# Tuning an antibody against a helix-turn-helix protein

The target is a helix-turn-helix domain-containing protein from Actinomycetota. The binder, an antibody Fv, meets strands, loops and short helices in the latter part of its chain.

Target sequence: MEDIGQRLKELRQSRKLSMRKVSEASGFSISFLSKLENGKSSITIKNLIKLLNFYGVTLADIFSGEVVRKIAFPKEERKKVDSPESVTLELLVDESDVEMEPLLGTFKAHARYMDPIEHGGEEFAMVLKGEFRFELGDTAHHLREGDCVYFQGQQSHSWENLSGEEGSLLMVITPPSV

Starting Fv: VH: QVQLVQSGAEVKKPGSSVKVSCKASGGTLRHGAVSWVRQAPGQGLEWMGWIHPYDSYTNYAQKFQGRVIITADESSNTAYMELNSLKSEDTAVYYCAKRQRRLEDSDGEPVKQRGDIWGQGTMVTVSS VL: DIVLTQTPLSLPVSLGDQASISCRSSQSLSDWNWNNYLHWYLQKPGQSPKLLIYKTSNRASGVPDRFSGSGSGTDFTLKISRVEAEDLGVYFCSQLDQNGRWTFGAGTKLELK

Computed backbone of the complex, before any changes:
Amino acid sequence: MEDIGQRLKELRQSRKLSMRKVSEASGFSISFLSKLENGKSSITIKNLIKLLNFYGVTLADIFSGEVVRKIAFPKEERKKVDSPESVTLELLVDESDVEMEPLLGTFKAHARYMDPIEHGGEEFAMVLKGEFRFELGDTAHHLREGDCVYFQGQQSHSWENLSGEEGSLLMVITPPSV
Amino acid sequence: QVQLVQSGAEVKKPGSSVKVSCKASGGTLRHGAVSWVRQAPGQGLEWMGWIHPYDSYTNYAQKFQGRVIITADESSNTAYMELNSLKSEDTAVYYCAKRQRRLEDSDGEPVKQRGDIWGQGTMVTVSS
Amino acid sequence: DIVLTQTPLSLPVSLGDQASISCRSSQSLSDWNWNNYLHWYLQKPGQSPKLLIYKTSNRASGVPDRFSGSGSGTDFTLKISRVEAEDLGVYFCSQLDQNGRWTFGAGTKLELK
């Protein structure tokens, strides 16, 4: 399990990088990178550190096996945040080690939802489908498909799907609340 | 799992101040609110306020407005509660707490359970 | 502010008894604002409170199925089907209001006769 070449291959692939791009950016030849990833060549600690710095990871990370960060998040793997039955809130990324929490909110016709007060920070949202009322403090905003809001999360705020059909919102919160 | 460890017990005179610390380990204090709750001997739980450590936004219970100051230091992963102008009625165990929201996978199986994380409590005794 | 009224304040029991604790909220809860849902805590002697039931009827992690919660509107109940020694302590209901203020009932002490 200590195959450094395989771990480097997983790193490159998780970043969606070709060997050509890694070669151009790092200065290592494509031949060397290929042999290294396939376990057919060794690498000095100095050169390993240079390569890991390009990937943005530490020597400790690569040896622990915790270094590869997932980039693509298939729709089928989404996790759900606890919510009222009329609204489904799905995390669009994994919940660990991120400062941005993107959520897809799917609202049944006329469904309402008040965000948890404890998330604080900043929030951005965009209407993906349908029409929504957004309330923040004493003000209300009628939002149509493609409309956005940005606000500080300290104030009480809520959403209502104004449509007789299912609606949806993209919501991005920082910092994460889950 | 995040754990909250509080500073030790204190004995104070009326009119003085106390500052209780709450250090998080095994996770960051930055995400979500940190609440402070107290309990006088033989009494119920009384919420004092919370802070969002990310932006230092605070919300205080009306009873403590003007006497309580809640702060957070992200670099040390620590929240603080300071209570001023102490009276004998302020003798209590002081707790910090965070809530953890429930998270389910696509099959409906829990990934994170709903729970609360409480510090061990800090006894503050106010006597002359 | 929301006021939570618990009854009884003291509940003497024998081991194996069924126990029932009531909590009444001064404001009706709404399904869409889940911040307003009622929760139950258990505090054992010398310990911090521990979440027992959340959102009226959902057991927290590690809570045995002998604990159940129910209710709607303003009236809520916690039941223990068969009291065990580890269940002794003080039970609190709690609620967040629309401004994130955390409110607790006065507590119900479950104790041996």

The site spans parts of E76–E122, Q152–W159 and P175–V178. Target residues carry no prefix, while H: and L: mark the heavy and light chains, each numbered sequentially. The baseline is the best design so far. All structures and binding outcomes here are computed, with no experiment behind them.

## Trial 1

Is H:G32W/H:R101D/L:N35G predicted to gain or lose affinity relative to the starting baseline?

Prediction: It loses a great deal, and no reliable pose emerges. In CDR-H3, H:R101 originally hydrogen-bonds to the D82 backbone and touches V178, while H:G32 and L:N35 only graze the target. An acid near D82 and E118, or tryptophan crowding a glycine's space, could be responsible.

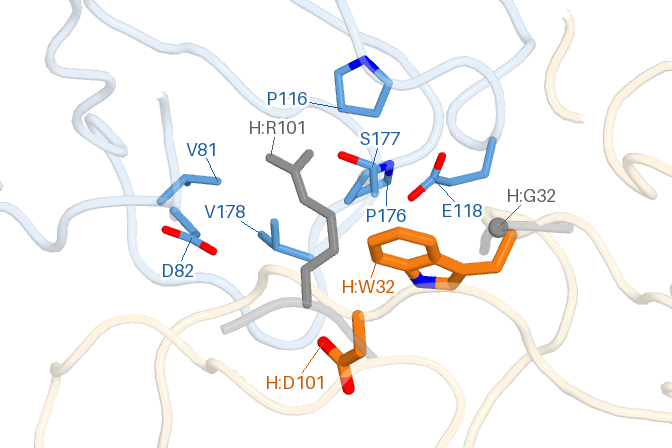
H:R101D and H:G32W near D82, E118 and V178, with the variant laid onto the earlier pose (old side chains gray, new orange, target blue). Throughout, dashed lines are the polar contacts of just the one model drawn; the discussion ignores those that don't recur across predictions.

## Trial 2

True or false: H:T28K/H:H52L is expected to cost some binding.

Prediction: False; it gains binding. In CDR-H1, lysine forms salt bridges with D97 and E99, where threonine had no steady partner. In CDR-H2, leucine gives up histidine's hydrogen bonds to the I117 and E118 backbone but lies against E118–G120 and Q154. Matching charge and closer packing may both help. Both substitutions enter the baseline.

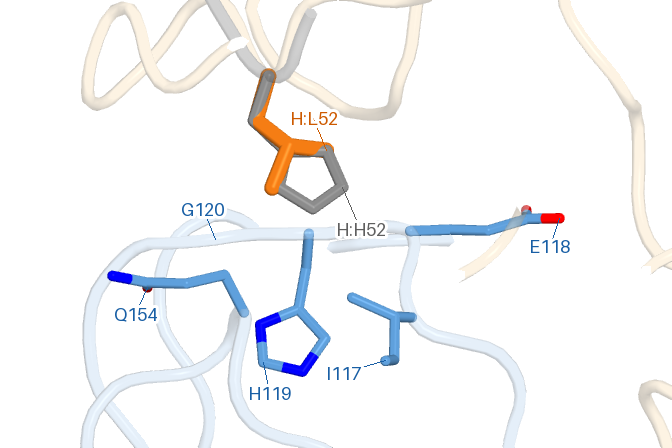
H:H52L beside I117–G120 and Q154.

## Trial 3

Would H:L103I/L:Q98Y be predicted to bind better or worse than the baseline?

Prediction: Better. H:I103 keeps leucine's contacts with K79 and L91, trading V81 for V178. In CDR-L3, glutamine touched only M114, whereas tyrosine covers M114–P116 and makes a backbone hydrogen bond with I117. The broad ring plausibly suits this stretch, though its effect is not isolated. Both are carried forward.

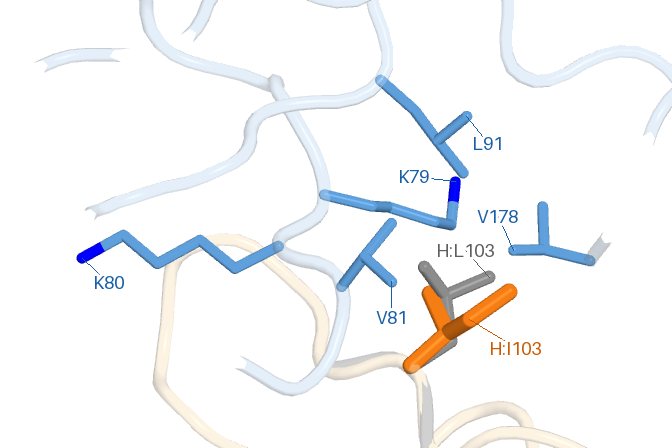
H:L103I among K79, V81, L91 and V178.

## Trial 4

Is H:Y54E/L:L96V a predicted improvement on the baseline?

Prediction: No, a step backward. Glutamate in CDR-H2 still reaches P175 but loses the tyrosine's contact with G121, and the shorter valine in CDR-L3 lets go of P116. H:A33 and H:R99 also lose contacts with E118. Glycine and proline offer surfaces that probably suit a ring or larger nonpolar group.

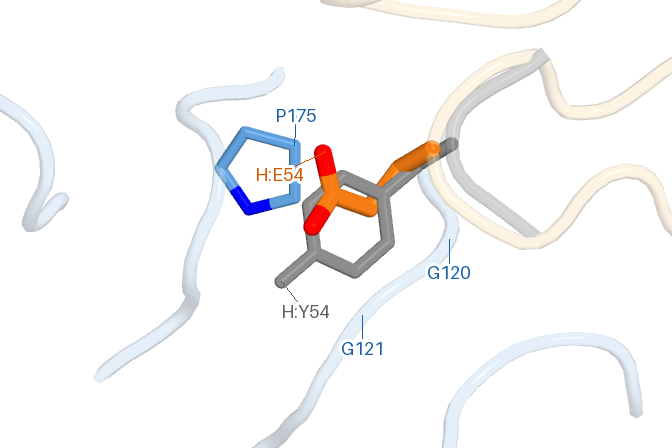
H:Y54E near G120, G121 and P175.

## Trial 5

True or false: L:W32D/L:Y37M strengthens predicted binding.

Prediction: False; binding is essentially unchanged, and the baseline stays. In CDR-L1, tryptophan's packing against R112–M114 and S158 gives way to a faint brush with P84. Methionine loses tyrosine's hydrogen bonds to M114 and D115 and its contact with P116. H:L52 picks up I117, but the contacts do not explain why so much loss is tolerated.

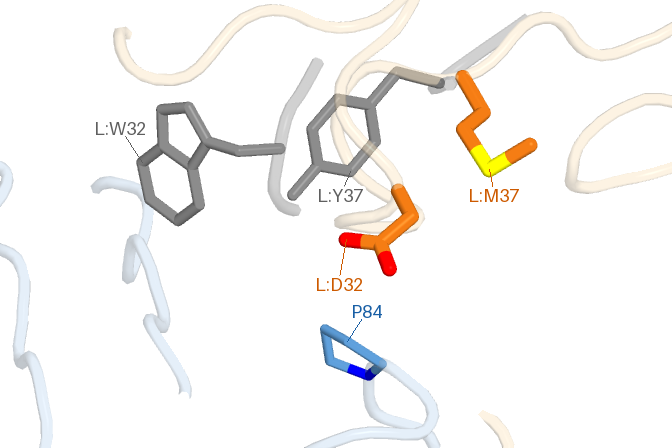
L:W32D and L:Y37M with P84, the old binder laid onto the new pose.

## Trial 6

Does the model have H:R101H/L:Y37L gaining or losing affinity?

Prediction: It loses affinity. H:R101 touches V81 and V178, hydrogen-bonds to Y113 and the D82 backbone, and forms a salt bridge with D115. Histidine, shorter and mostly neutral, retains only V178. L:L37 sheds the tyrosine's contacts, but methionine did so in trial 5 without evident cost, making the missing arginine the likelier cause.

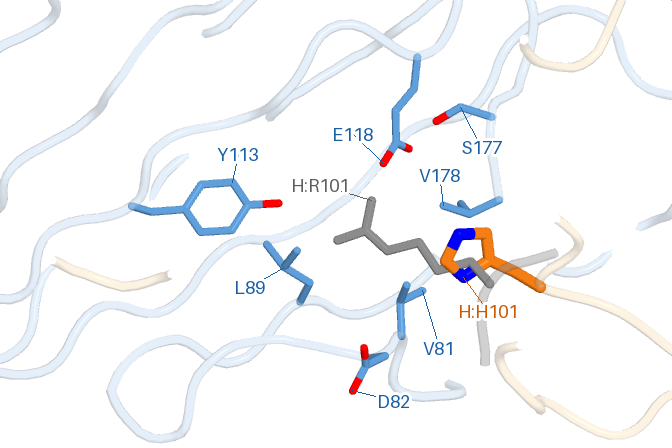
H:R101H near V81, D82, Y113 and V178.

## Trial 7

True or false: H:D55N/H:R102I/H:E104Y would cost some predicted binding.

Prediction: False; it gains binding. In CDR-H3, H:I102 and H:Y104 preserve backbone hydrogen bonds with D82 and K80, respectively, and the tyrosine adds packing and a hydrogen bond to D82. In CDR-H2, H:N55 bonds to Q154 instead of the G121 backbone. Removing two acids may suit this acid-rich site, though no single substitution can take the credit. All three join the baseline.

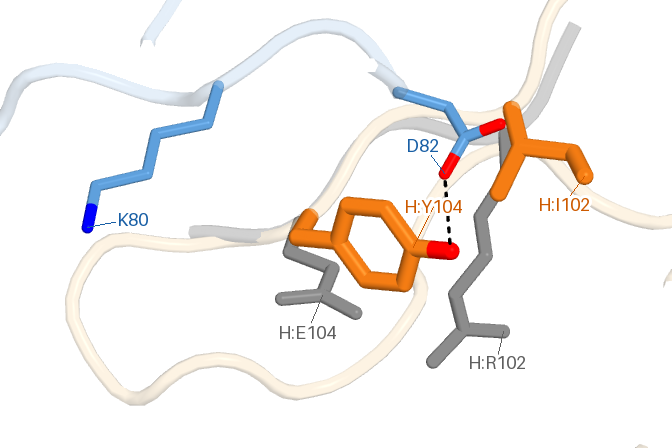
H:R102I and H:E104Y beside K80 and D82.

## Trial 8

Should H:R101V/L:Y37A bind better or worse than the baseline in the model?

Prediction: Much worse. In the current baseline, H:R101 hydrogen-bonds to H119 and S177 and also touches V81 and V178, while L:Y37 bonds to D82. Valine only rests against S177 and V178, and alanine has no lasting contact. Neither side chain can donate a hydrogen bond, and both are probably too short.

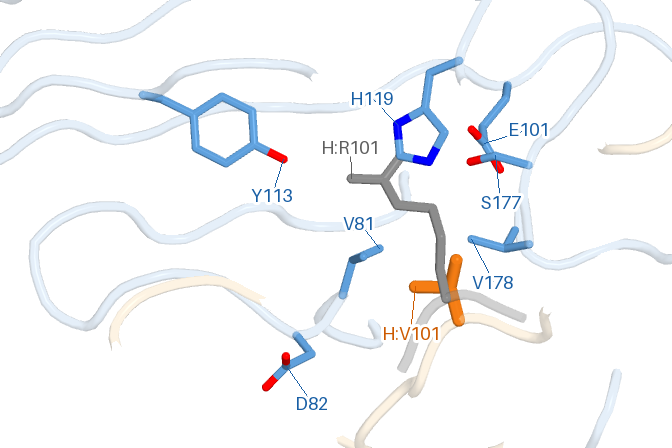
H:R101V near V81, H119, S177 and V178.

## Trial 9

Is H:N55E/H:N59D expected to improve on the baseline?

Prediction: No, a large step backward. H:E55 exchanges the Q154 hydrogen bond for contacts with G120 and G121, including a backbone bond, and H:D59 loses a marginal touch on I117. Neighboring H:Y54 loses its bonds to G121 and Q152. Added negative charge near E118 and E122 may be unwelcome, consistent with trials 4 and 7.

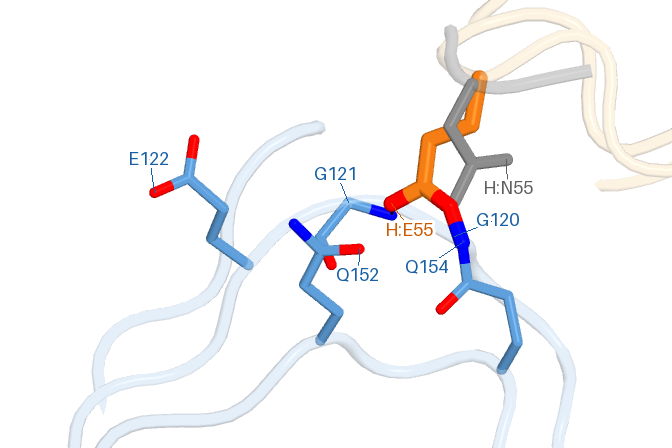
H:N55E near G120, G121, E122 and Q154.

## Trial 10

True or false: H:Y104L/L:Y37W/L:K55S strengthens computed binding.

Prediction: False; binding gets weaker. All three original residues engage D82. H:L104 keeps only the backbone bond with K80, L:W37 touches P116 instead, and L:S55 in CDR-L2 replaces a salt bridge with a hydrogen bond. Together, these changes suggest that D82 prefers tyrosine hydroxyls and a positive charge around it.

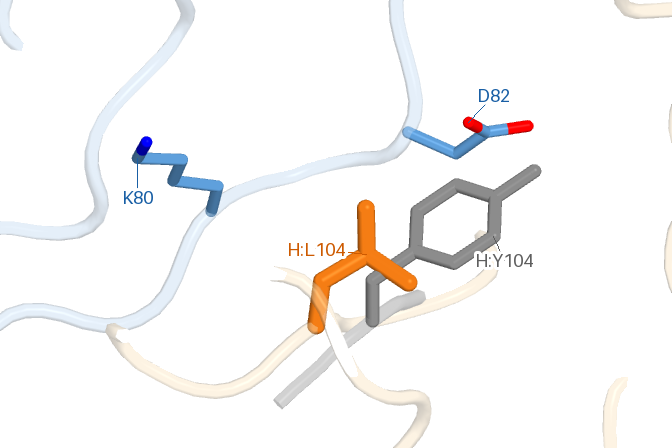
H:Y104L beside K80 and D82.

## Trial 11

Does predicted affinity rise or fall with H:L52V/L:K55H?

Prediction: It falls sharply. H:V52 retains G120 but no longer reaches Q154. L:H55 touches and hydrogen-bonds to D82 without lysine's salt bridge, echoing the serine in trial 10. Lost reach and lost charge are both plausible causes. H:Y54 also trades its G121 and Q152 bonds for one to E122.

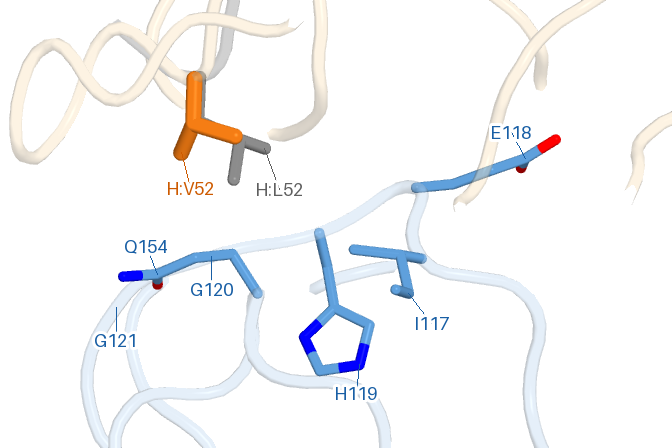
H:L52V near G120 and Q154.

## Trial 12

True or false: H:K28S/H:I102M is predicted to cost binding.

Prediction: True, much binding is lost. Serine cannot maintain the H:K28 salt bridge with E99, and nearby H:H31 loses its hold on E99 too. H:M102 keeps isoleucine's packing and backbone bond with D82. The contacts therefore point toward the missing lysine, although methionine is not tested alone.

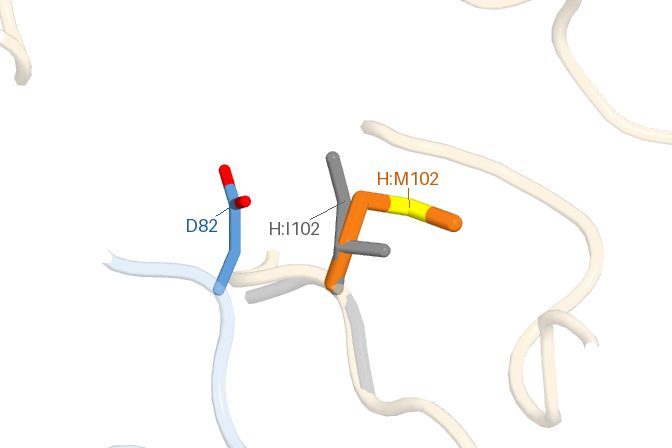
H:I102M beside D82.

## Trial 13

Is H:Y57H/L:Y98R expected to bind better or worse than the baseline?

Prediction: Worse. In CDR-H2, histidine rests against Q154 as tyrosine did. L:R98, however, only skims M114 and I117, losing the M114 packing and I117 backbone bond. As in trial 3, an aromatic ring appears to fit here better than a flexible polar chain.

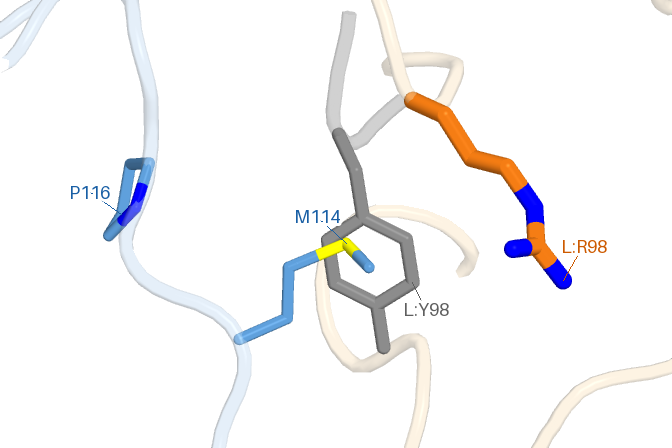
L:Y98R near M114 and P116.

## Trial 14

Does the model rate H:D105L/L:Y37F an improvement on the baseline?

Prediction: No, a major step backward. In CDR-H3, leucine settles against K79, which aspartate only grazed, but removes a negative charge near R78 and K79. L:F37 lacks tyrosine's hydroxyl and loses D82 altogether. Either change could matter. The tolerance at L:37 in trial 5 dates from before this tyrosine engaged D82.

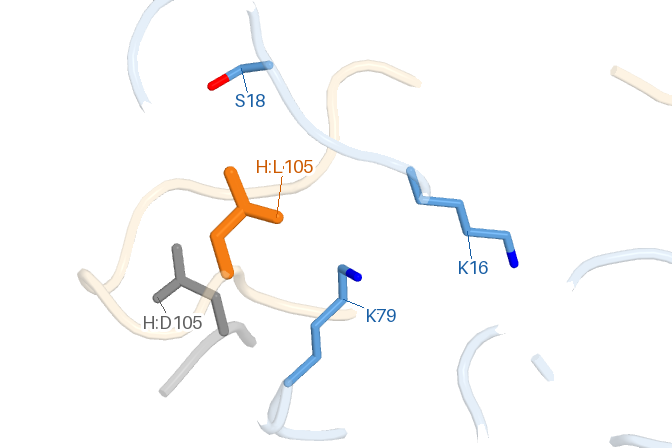
H:D105L with K16, S18 and K79, the old binder laid onto the new pose.

## Trial 15

True or false: H:H31F/H:S35R strengthens modelled binding.

Prediction: False; binding gets weaker. In CDR-H1, phenylalanine adds D97 and P175 to histidine's contacts with E99 and P176, but cannot hydrogen-bond to E99. H:R35 forms a salt bridge with E118, which serine hardly reached. These gains leave the result unexplained, though the lost E99 bond or crowding by arginine may outweigh them.

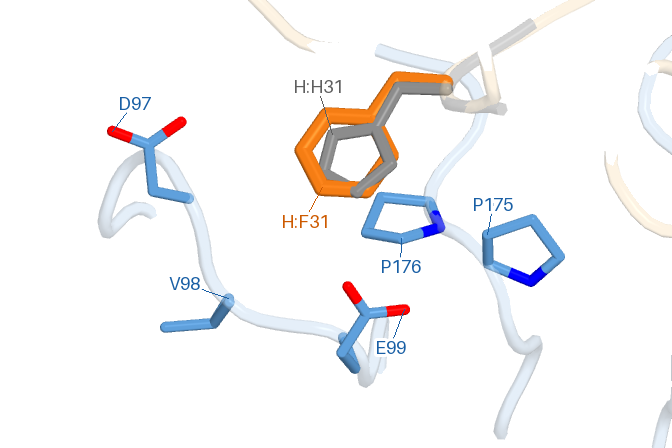
H:H31F near D97, E99, P175 and P176.

## The resulting design

The overall best comes from trial 7 and carries H:T28K/H:H52L/H:D55N/H:R102I/H:L103I/H:E104Y/L:Q98Y. It is predicted to bind far better than the start, with a confidently modelled interface.

Final Fv: VH: QVQLVQSGAEVKKPGSSVKVSCKASGGKLRHGAVSWVRQAPGQGLEWMGWILPYNSYTNYAQKFQGRVIITADESSNTAYMELNSLKSEDTAVYYCAKRQRIIYDSDGEPVKQRGDIWGQGTMVTVSS VL: DIVLTQTPLSLPVSLGDQASISCRSSQSLSDWNWNNYLHWYLQKPGQSPKLLIYKTSNRASGVPDRFSGSGSGTDFTLKISRVEAEDLGVYFCSQLDYNGRWTFGAGTKLELK

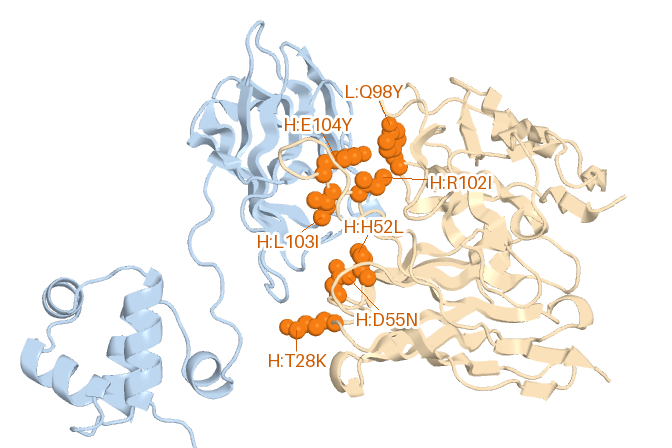
The final complex, with the target pale blue, the binder pale orange and side chains that differ from the start as orange spheres.

## What this target wants

Because every trial combines substitutions, preferences at single positions are inferences. The predictions favor positive or hydrogen-bonding partners for the target's acids: H:K28, H:R30 and H:H31 at E99, H:R99 at E118, and H:Y104, L:Y37 and L:K55 around D82. They also favor the long, polar H:R101, which reaches H119 and S177.

CDR-H3 positions 102 and 104 pair with the backbone of D82 and K80 in every version tried, and nonpolar H:I103 fits between K79 and V178. Elsewhere, the predictions favor leucine at H:52 and neutral asparagine at H:55 for Q154, and tyrosines at H:54 for G121 and P175 and at L:98 for M114. L:W32 touches several residues yet seems replaceable in the one background tested.

The predictions argue against adding acids to CDR-H2, replacing H:R101, shortening H:K28 or H:L52, and stripping D82 of its polar partners. Extra contacts alone do not ensure better predicted binding.